# A nanobody against Chlorobiaceae serine/threonine-protein phosphatase 1

The surface this nanobody covered on serine/threonine-protein phosphatase 1 from Chlorobiaceae was a patch of helices and loops, with methionine and aromatic side chains set among charged ones.

Target sequence: MTTDNPPIQAQQRIIAIGDIHGCPHTLDALLRKISPQQEDLLVFLGDYIDRGPSTRETIDRLIELRDTMQCCFIMGNHEQMLIDSLERADPSVWLDNGGTATLASYNLEDPSQIPARHLDFIRSCSYFHETPEFIFVHGGLDPEMTVRDNLAFLQPQAYCWMRRHLEPQFLQQSSKRWEKTVVCAHTPTEEVILHERLISIDTGCVYTNRIGLGKLTAVVLPERHILQEKNLDIESA

Starting nanobody: QLQLVESGGGLVQAGGSMRLSCAASRNSDFIPDGWHRQAPGKQRELVAKINEDGAYYADSVKGRFTISRDNTKNTVYLQMNSLKVEDTAVYYCAAGPVFGSEEYWGQGTQVTVSS

The predicted pose of the binder on its target:
């Protein structure tokens, strides 16, 4: 005789992936470790372009994943810098921040000549994605404002650049005003941050010459399980 | 290099008013958009932020302080009314690469509210 148990609510498995920066072979290897299934939601946390060797191939791979899996693509500050460069016809800030590697991967000197399919993909990225338990942004949110107040009062572009939540006073458990967990990337750290209200998973994939970095990290939610892959796109000398 | 220069601080009696200004040393790259403060023995805290759509205020200053901006001068202001002794602090303005991201700070200006 079965007992009358409450129904188990289906929770979609969510897999968030940190800054790729033009490293598609590392991404592929990490995805093999994850073995994502058709019902999973893949959330890419931004910074797909710049610095690494293979931006063109990275964007091709992400478009393929978009077309075959459930995906959400968050806007990174590097995607925003490229878009701003095109709108202002001045690429200098973007180029100073690693945009030359992106141009090299296309064999181009002019970012306006990047294929329209790739520019459309980049422009289509969202500044955030929200579930009942989590909010996904590239950089972070202001820790002195609720999630609701961040979304109501800040320009979405601020989410791409935010680092204030990583100041020491805010890494203590009760110091943030967030009513749900923020999942973000943008600021490389040697170890992931897994706190009740903050999950930060940029482990500096592209920075193979920095001690403790050079890894691409994914987190499986809601379980908060970490998977990592050491960079396979950049040879250390 | 970008420098943020605060001005307008000083001594004021409780119940009085004061206006702070903050200007960026060079045009356009980072726009001052926020005020923070640090009272003696306390951590720095948000006071106000402003963007194109409006302003956000900490609960402790709502209705008493007003943030405003002059984009032609790259200057942000904080009008402080009905000042209380607990408003005594060093006030810092902030800027970032986009509004609200706040990566650069001024040297601060002292505000002292006497009873």
């Amino acid at each position: 005789m079965t007992t009358d148990n409450p129904p188990i609510q289906a929770q979609q498995r969510i897999i968030a992936i940190g800054d790729i920066h033009g490293c598609p072979h590392t991404l592929d290897a990490l995805l093999r470790k994850i073995s994502p299934q058709q019902e999973d939601l893949l959330v890419f946390l931004g910074d797909y372009i710049d610095r690494g060797p293979s931006t063109r191939e990275t964007i091709d791979r992400l478009i393929e994943l978009r077309d075959t899996m459930q995906c959400c693509f968050i806007m990174g500050n590097h995607e925003q810098m490229l878009i701003d460069s095109l709108e202002r016809a001045d690429p200098s800030v973007w180029l100073d921040n690693g945009g030359t590697a992106t141009l090299a991967s296309y064999n181009l000197e002019d970012p306006s000549q990047i294929p329209a399919r790739h520019l459309d993909f980049i422009r289509s990225c969202s500044y955030f994605h929200e579930t009942p338990e989590f909010i996904f942004v590239h950089g972070g949110l202001d820790p002195e404002m609720t999630v609701r107040d961040n979304l109501a009062f800040l320009q979405p572009q601020a989410y791409c650049w935010m680092r204030r939540h990583l100041e020491p006073q805010f890494l203590q458990q009760s110091s943030k005003r967030w009513e749900k967990t923020v999942v973000c990337a943008h600021t490389p750290t040697e170890e992931v941050i897994l706190h009740e209200r903050l999950i930060s998973i940029d482990t500096g994939c592209v920075y193979t010459n920095r001690i403790g970095l050079g890894k691409l990290t994914a987190v499986v939610l809601p379980e908060r399980h970490i998977l990592q892959e050491k960079n396979l796109d950049i040879e250390s000398a | 290099q970008l420098q943020l220069v605060e001005s307008g601080g000083g001594l004021v009696q409780a119940g009085g008013s004061m206006r702070l200004s903050c200007a960026a040393s060079r045009n356009s790259d980072f726009i001052p958009d926020g005020w923070h403060r640090q009272a003696p023995g306390k951590q720095r805290e948000l006071v106000a932020k402003i963007n194109e759509d409006g302003a956000y205020y900490a609960d402790s200053v709502k209705g008493r302080f007003t943030i405003s901006r002059d984009n032609t001068k790259n200057t942000v202001y904080l009008q402080m009314n009905s000042l209380k002794v607990e408003d005594t602090a060093v006030y810092y303005c902030a800027a970032g690469p986009v509004f609200g991201s706040e990566e650069y700070w001024g040297q601060g200006t002292q505000v002292t509210v006497s009873s």

All structures and binding outcomes here were computed, and none was measured. Numbering is sequential along each chain and follows no antibody scheme.

At the start, the binder's CDR2 lay against target Asp142, Met145 and Phe153, while CDR3 gathered around target Trp161. The framework added hydrogen bonds to target Glu144 and Gln169.

## The CDR3 loop and the CDR2 tyrosine

Swapping in G100T left the binder far weaker than the starting design in the prediction. Gly100 of CDR3 had only grazed target Ala158 and Met162, and the mutant could not be placed reliably. Those slight contacts did not explain the loss, though this loop may have needed glycine's flexibility.

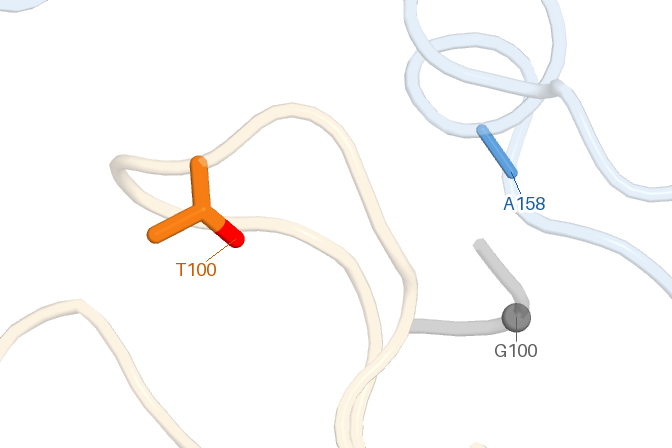
G100T near target Ala158, overlaid on the earlier pose, with the old residue gray, the new one orange and the target blue. The close-ups each come from a single predicted structure, whose polar contacts are dashed; a bond that most other predictions lack is treated as absent in the text.

Next to the starting design, the Y56K, P97W, V98Y mutant was predicted to bind far worse. Binder Tyr56 had rested on target Met145, Asp149 and Phe153 and hydrogen-bonded to Arg177, while binder Pro97 and Val98 lay against target Trp161. No convincing pose emerged. Losing one ring and crowding two others into CDR3 could each have hurt.

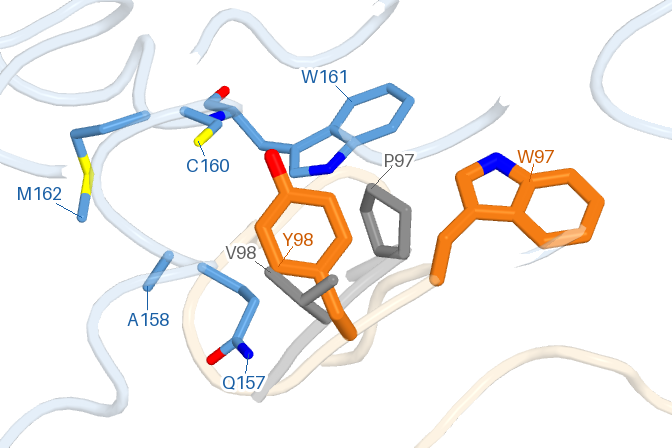
V98Y and P97W overlaid on the earlier pose, near target Gln157, Ala158 and Trp161.

For V98L with S101M, binding was expected to fall steeply. Binder Val98 had fitted against target Gln157, Ala158 and Trp161, and binder Ser101 touched the same tryptophan. The mutant's placement was uncertain, perhaps because the longer side chains lacked room.

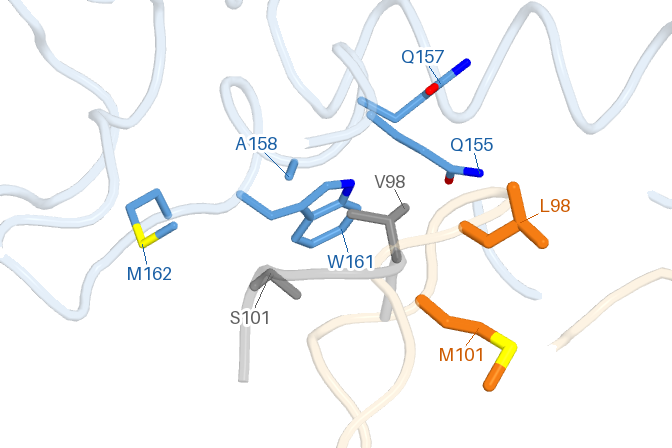
V98L and S101M near target Gln157, Ala158 and Trp161.

## The CDR2 face

Y56E came out worse than the starting design in predicted binding, with no dependable pose. Glutamate could not supply tyrosine's flat surface to target Met145 and Phe153. It might have paired with target Arg177, but would also have brought negative charge near target Asp149.

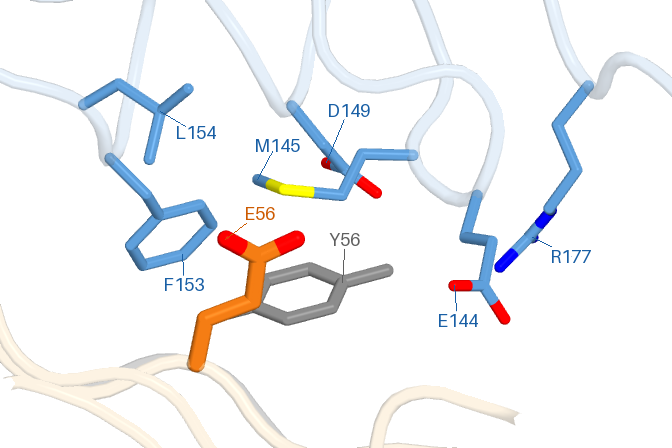
Y56E overlaid on the earlier pose, near target Met145, Asp149, Phe153 and Arg177.

With K49V swapped in, the modelled binder ended up much weaker. Binder Lys49 had formed a salt bridge with target Asp142 and leaned on Met145, although it sat near the like charge of target Arg164. The mutant found no clear pose, plausibly because valine offered neither the charge nor the reach.

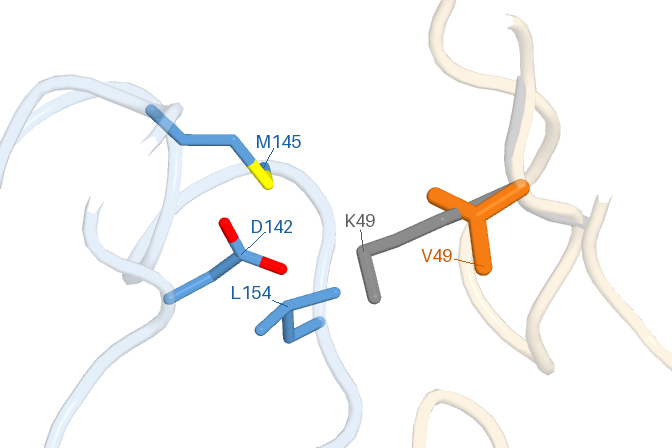
K49V overlaid on the earlier pose, near target Asp142, Met145 and Leu154.

Beside the starting design, still the best so far, the N51S, D53R mutant was predicted to bind far better, and both substitutions were kept. Binder Ser51 preserved asparagine's hydrogen bond to the backbone of target Phe153 and added contact with Gln155. Binder Asp53 had lacked a steady partner, whereas Arg53 hydrogen-bonded to the backbone of target Leu151 and Leu154 and lay along Ala152, Phe153 and Pro156. A long hydrogen-bond donor suits exposed carbonyls at a helix end, though neither substitution was tested alone.

The pose also shifted. Binder Asp29 and Glu102 gained salt bridges to target Arg88 and Arg163 respectively, while binder Lys49 lost its bridge to target Asp142.

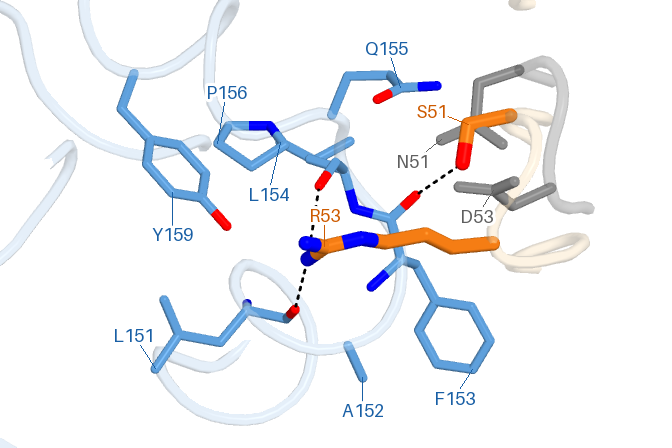
D53R and N51S near target Leu151, Phe153, Leu154 and Gln155.

## The tip of CDR3

For F99R, G100T and S101G together, binding was expected to rise, and all three were carried forward. In the shifted pose, the old residues had only brushed the target. Binder Arg99 now lay against target Arg88 despite their like charges, binder Thr100 met target Val93, and binder Gly101 stayed marginal. Binder Val98 also gained a backbone hydrogen bond to target Trp161.

G100T had been harmful alone in the starting design, so context apparently mattered. The new pose, or the glycine next door, may have made room for threonine.

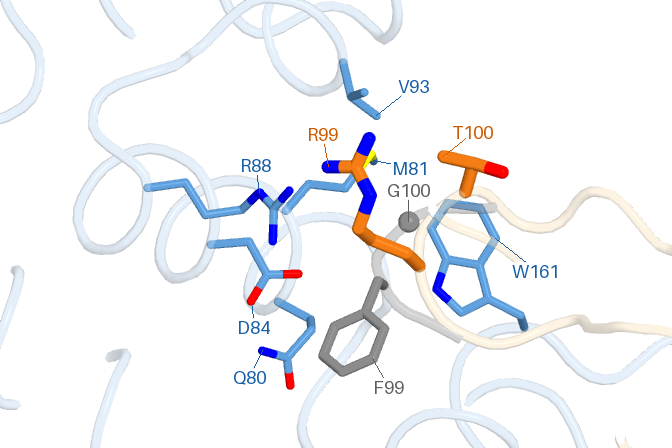
F99R and G100T near target Arg88, Val93 and Trp161.

V98I was about level with the best design so far in predicted binding, and valine stayed. Isoleucine touched target Gln157, but the backbone hydrogen bond to target Trp161 was no longer seen, suggesting an even trade.

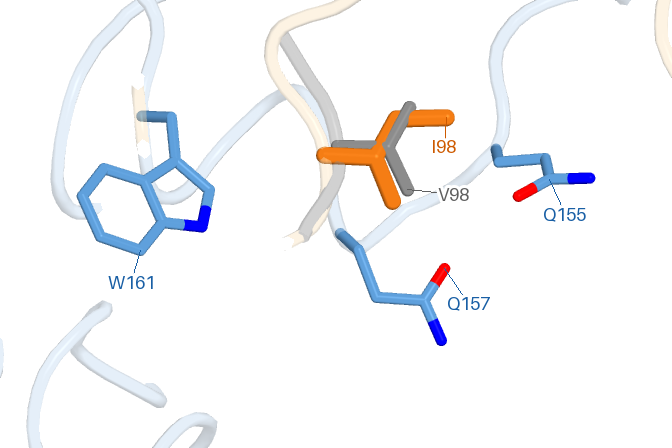
V98I near target Gln155, Gln157 and Trp161.

Swapping in V98S, R99M and T100G gave a weaker predicted binder. Binder Met99 left target Arg88 and took over threonine's contact with target Val93, while binder Ser98 and Gly100 only skimmed target Trp161. The backbone bond to that tryptophan disappeared, as did the bond from binder Tyr56 to target Arg177. The smaller residues may have loosened the loop.

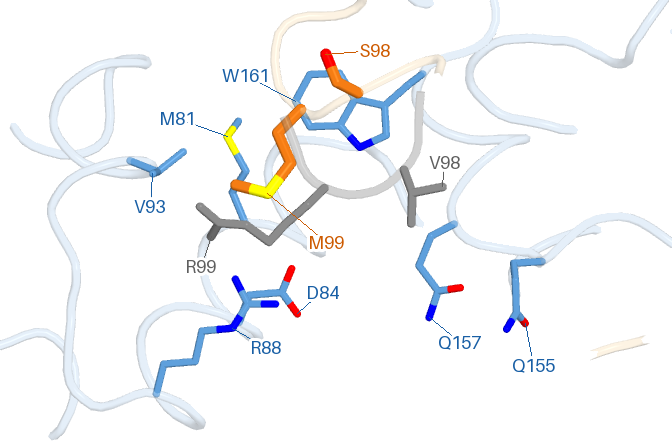
R99M and V98S near target Arg88, Val93 and Trp161.

## Around the CDR2 turn

Next to the best design so far, the R53H, G54F mutant had far worse predicted binding and no trustworthy pose. Histidine was probably too short to reproduce the bonds from binder Arg53 to the target backbone. Binder Gly54 had barely reached target Phe153, and a ring there may have strained the turn.

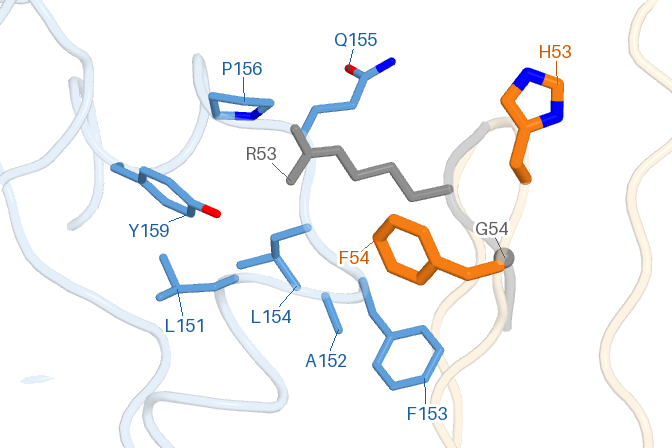
R53H and G54F overlaid on the earlier pose, near target Leu151, Phe153 and Leu154.

For G54Y, Y56N and R99L, the expectation was a sharp fall in binding. No reliable complex emerged. The substitutions enlarged the turn glycine, removed the arginine lying on target Arg88, and took away binder Tyr56, which had covered target Met145 and Phe153 and bonded to Arg177 and the Glu144 backbone. Their effects could not be separated.

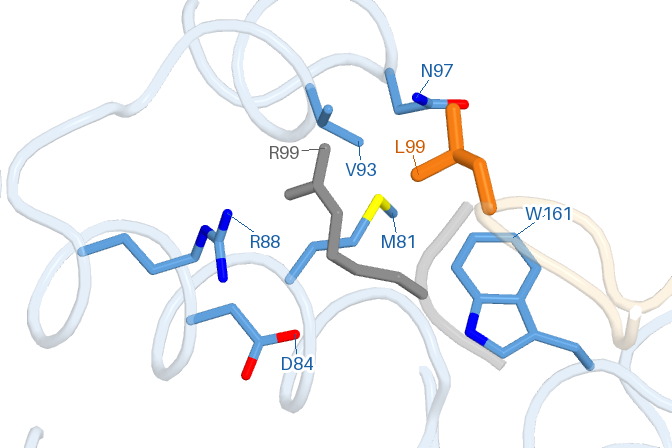
R99L overlaid on the earlier pose, near target Asp84, Arg88 and Val93.

## Along CDR3

T100Y came out worse than the best design so far in computed binding. Tyrosine kept threonine's contact with target Val93 and added Met81, but binder Tyr56 lost its hydrogen bond to target Arg177. The extra bulk may have nudged the rest of the interface.

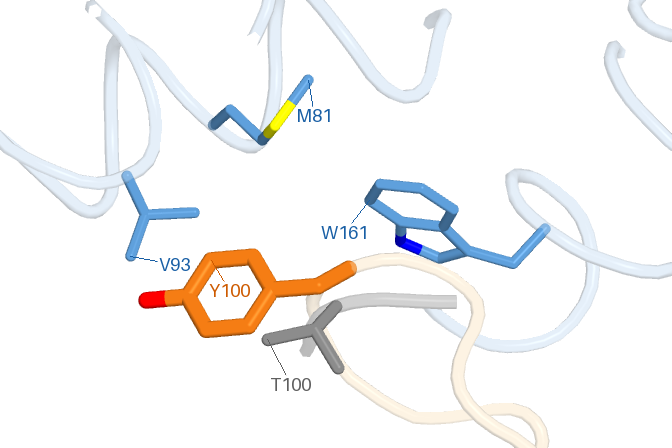
T100Y near target Met81, Val93 and Trp161.

With G96F swapped in, the binder ended up stronger in the prediction, and the substitution was kept. Binder Gly96 had made no lasting contact, whereas phenylalanine lay against target Arg164, possibly as a cation–π pair. Binder Val98 also gained contact with target Ala158. These gains apparently outweighed losses that included the bridge from binder Asp29 to target Arg88 and the contact of binder Pro97 with target Trp161.

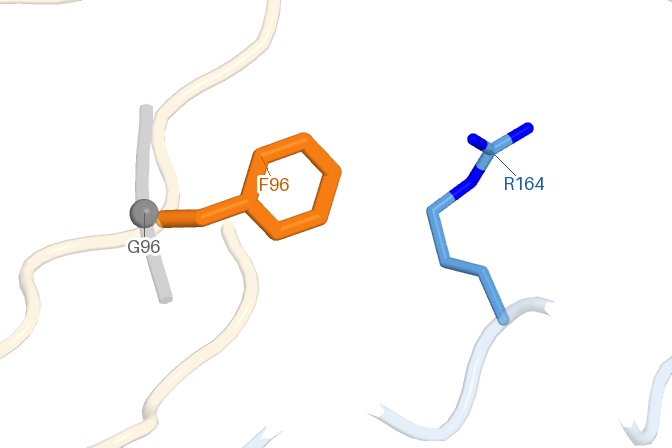
G96F beside target Arg164.

## Charge on the CDR2 and CDR3 faces

Compared with the best design so far, the R53T, A55R, Y56R mutant was predicted to bind far worse, and its placement was unresolved. Binder Ala55 had hardly touched target Phe153, but binder Arg53 and Tyr56 had both pressed against it. Losing that packing and the arginine's backbone bonds was a likely cause.

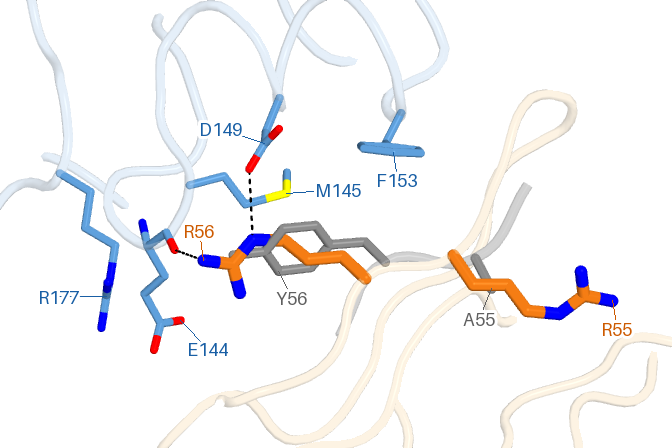
Y56R and A55R overlaid on the earlier pose, near target Met145, Asp149 and Phe153.

For R99E with G101Y, binding was expected to drop a long way. Binder Glu99 barely reached target Arg88, despite the complementary charge. Binder Tyr101, unlike the glycine, packed against target Met81, Val93 and Trp161 and hydrogen-bonded to Asp84. However, binder Phe96 moved from target Arg164 to Trp161, and binder Val98 left target Gln157 and Ala158. The new contacts seemed to come at the cost of the loop's seating.

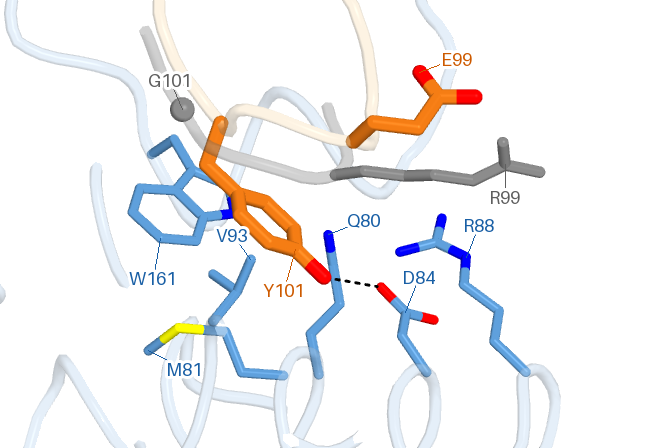
G101Y and R99E near target Met81, Asp84, Arg88 and Trp161.

## The whole interface

The best design overall carried N51S, D53R, G96F, F99R, G100T and S101G. It was predicted to bind far better than the start, with a confidently modelled interface.

Final nanobody: QLQLVESGGGLVQAGGSMRLSCAASRNSDFIPDGWHRQAPGKQRELVAKISERGAYYADSVKGRFTISRDNTKNTVYLQMNSLKVEDTAVYYCAAFPVRTGEEYWGQGTQVTVSS

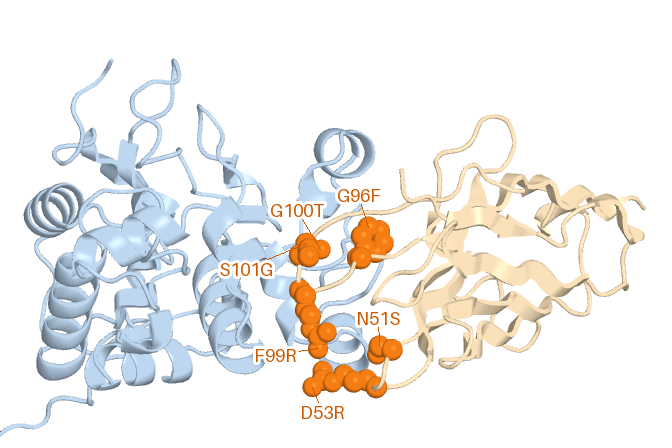
The final complex, with the target pale blue, the binder pale orange and side chains that differ from the start as orange spheres.

In the binder's CDR2, the predictions favored Ser51 and Arg53 together as hydrogen-bond donors to the target backbone, and an aromatic Tyr56 over target Met145 and Phe153. They also favored a long, positive Lys49, whose bridge to target Asp142 was present again in the final complex.

In CDR3, they favored an aromatic residue at 96 against target Arg164, and valine or isoleucine at 98 near target Gln157. Binder Arg99, Thr100 and Gly101 were favored as a set, facing target Arg88 and Val93.

Mutants that replaced binder Lys49, Arg53 or Tyr56, or put bulky side chains at 54, 97, 100 or 101, were all predicted to bind worse, although many carried several substitutions. Neither extra contacts nor matching charges were enough when the existing fit was disturbed.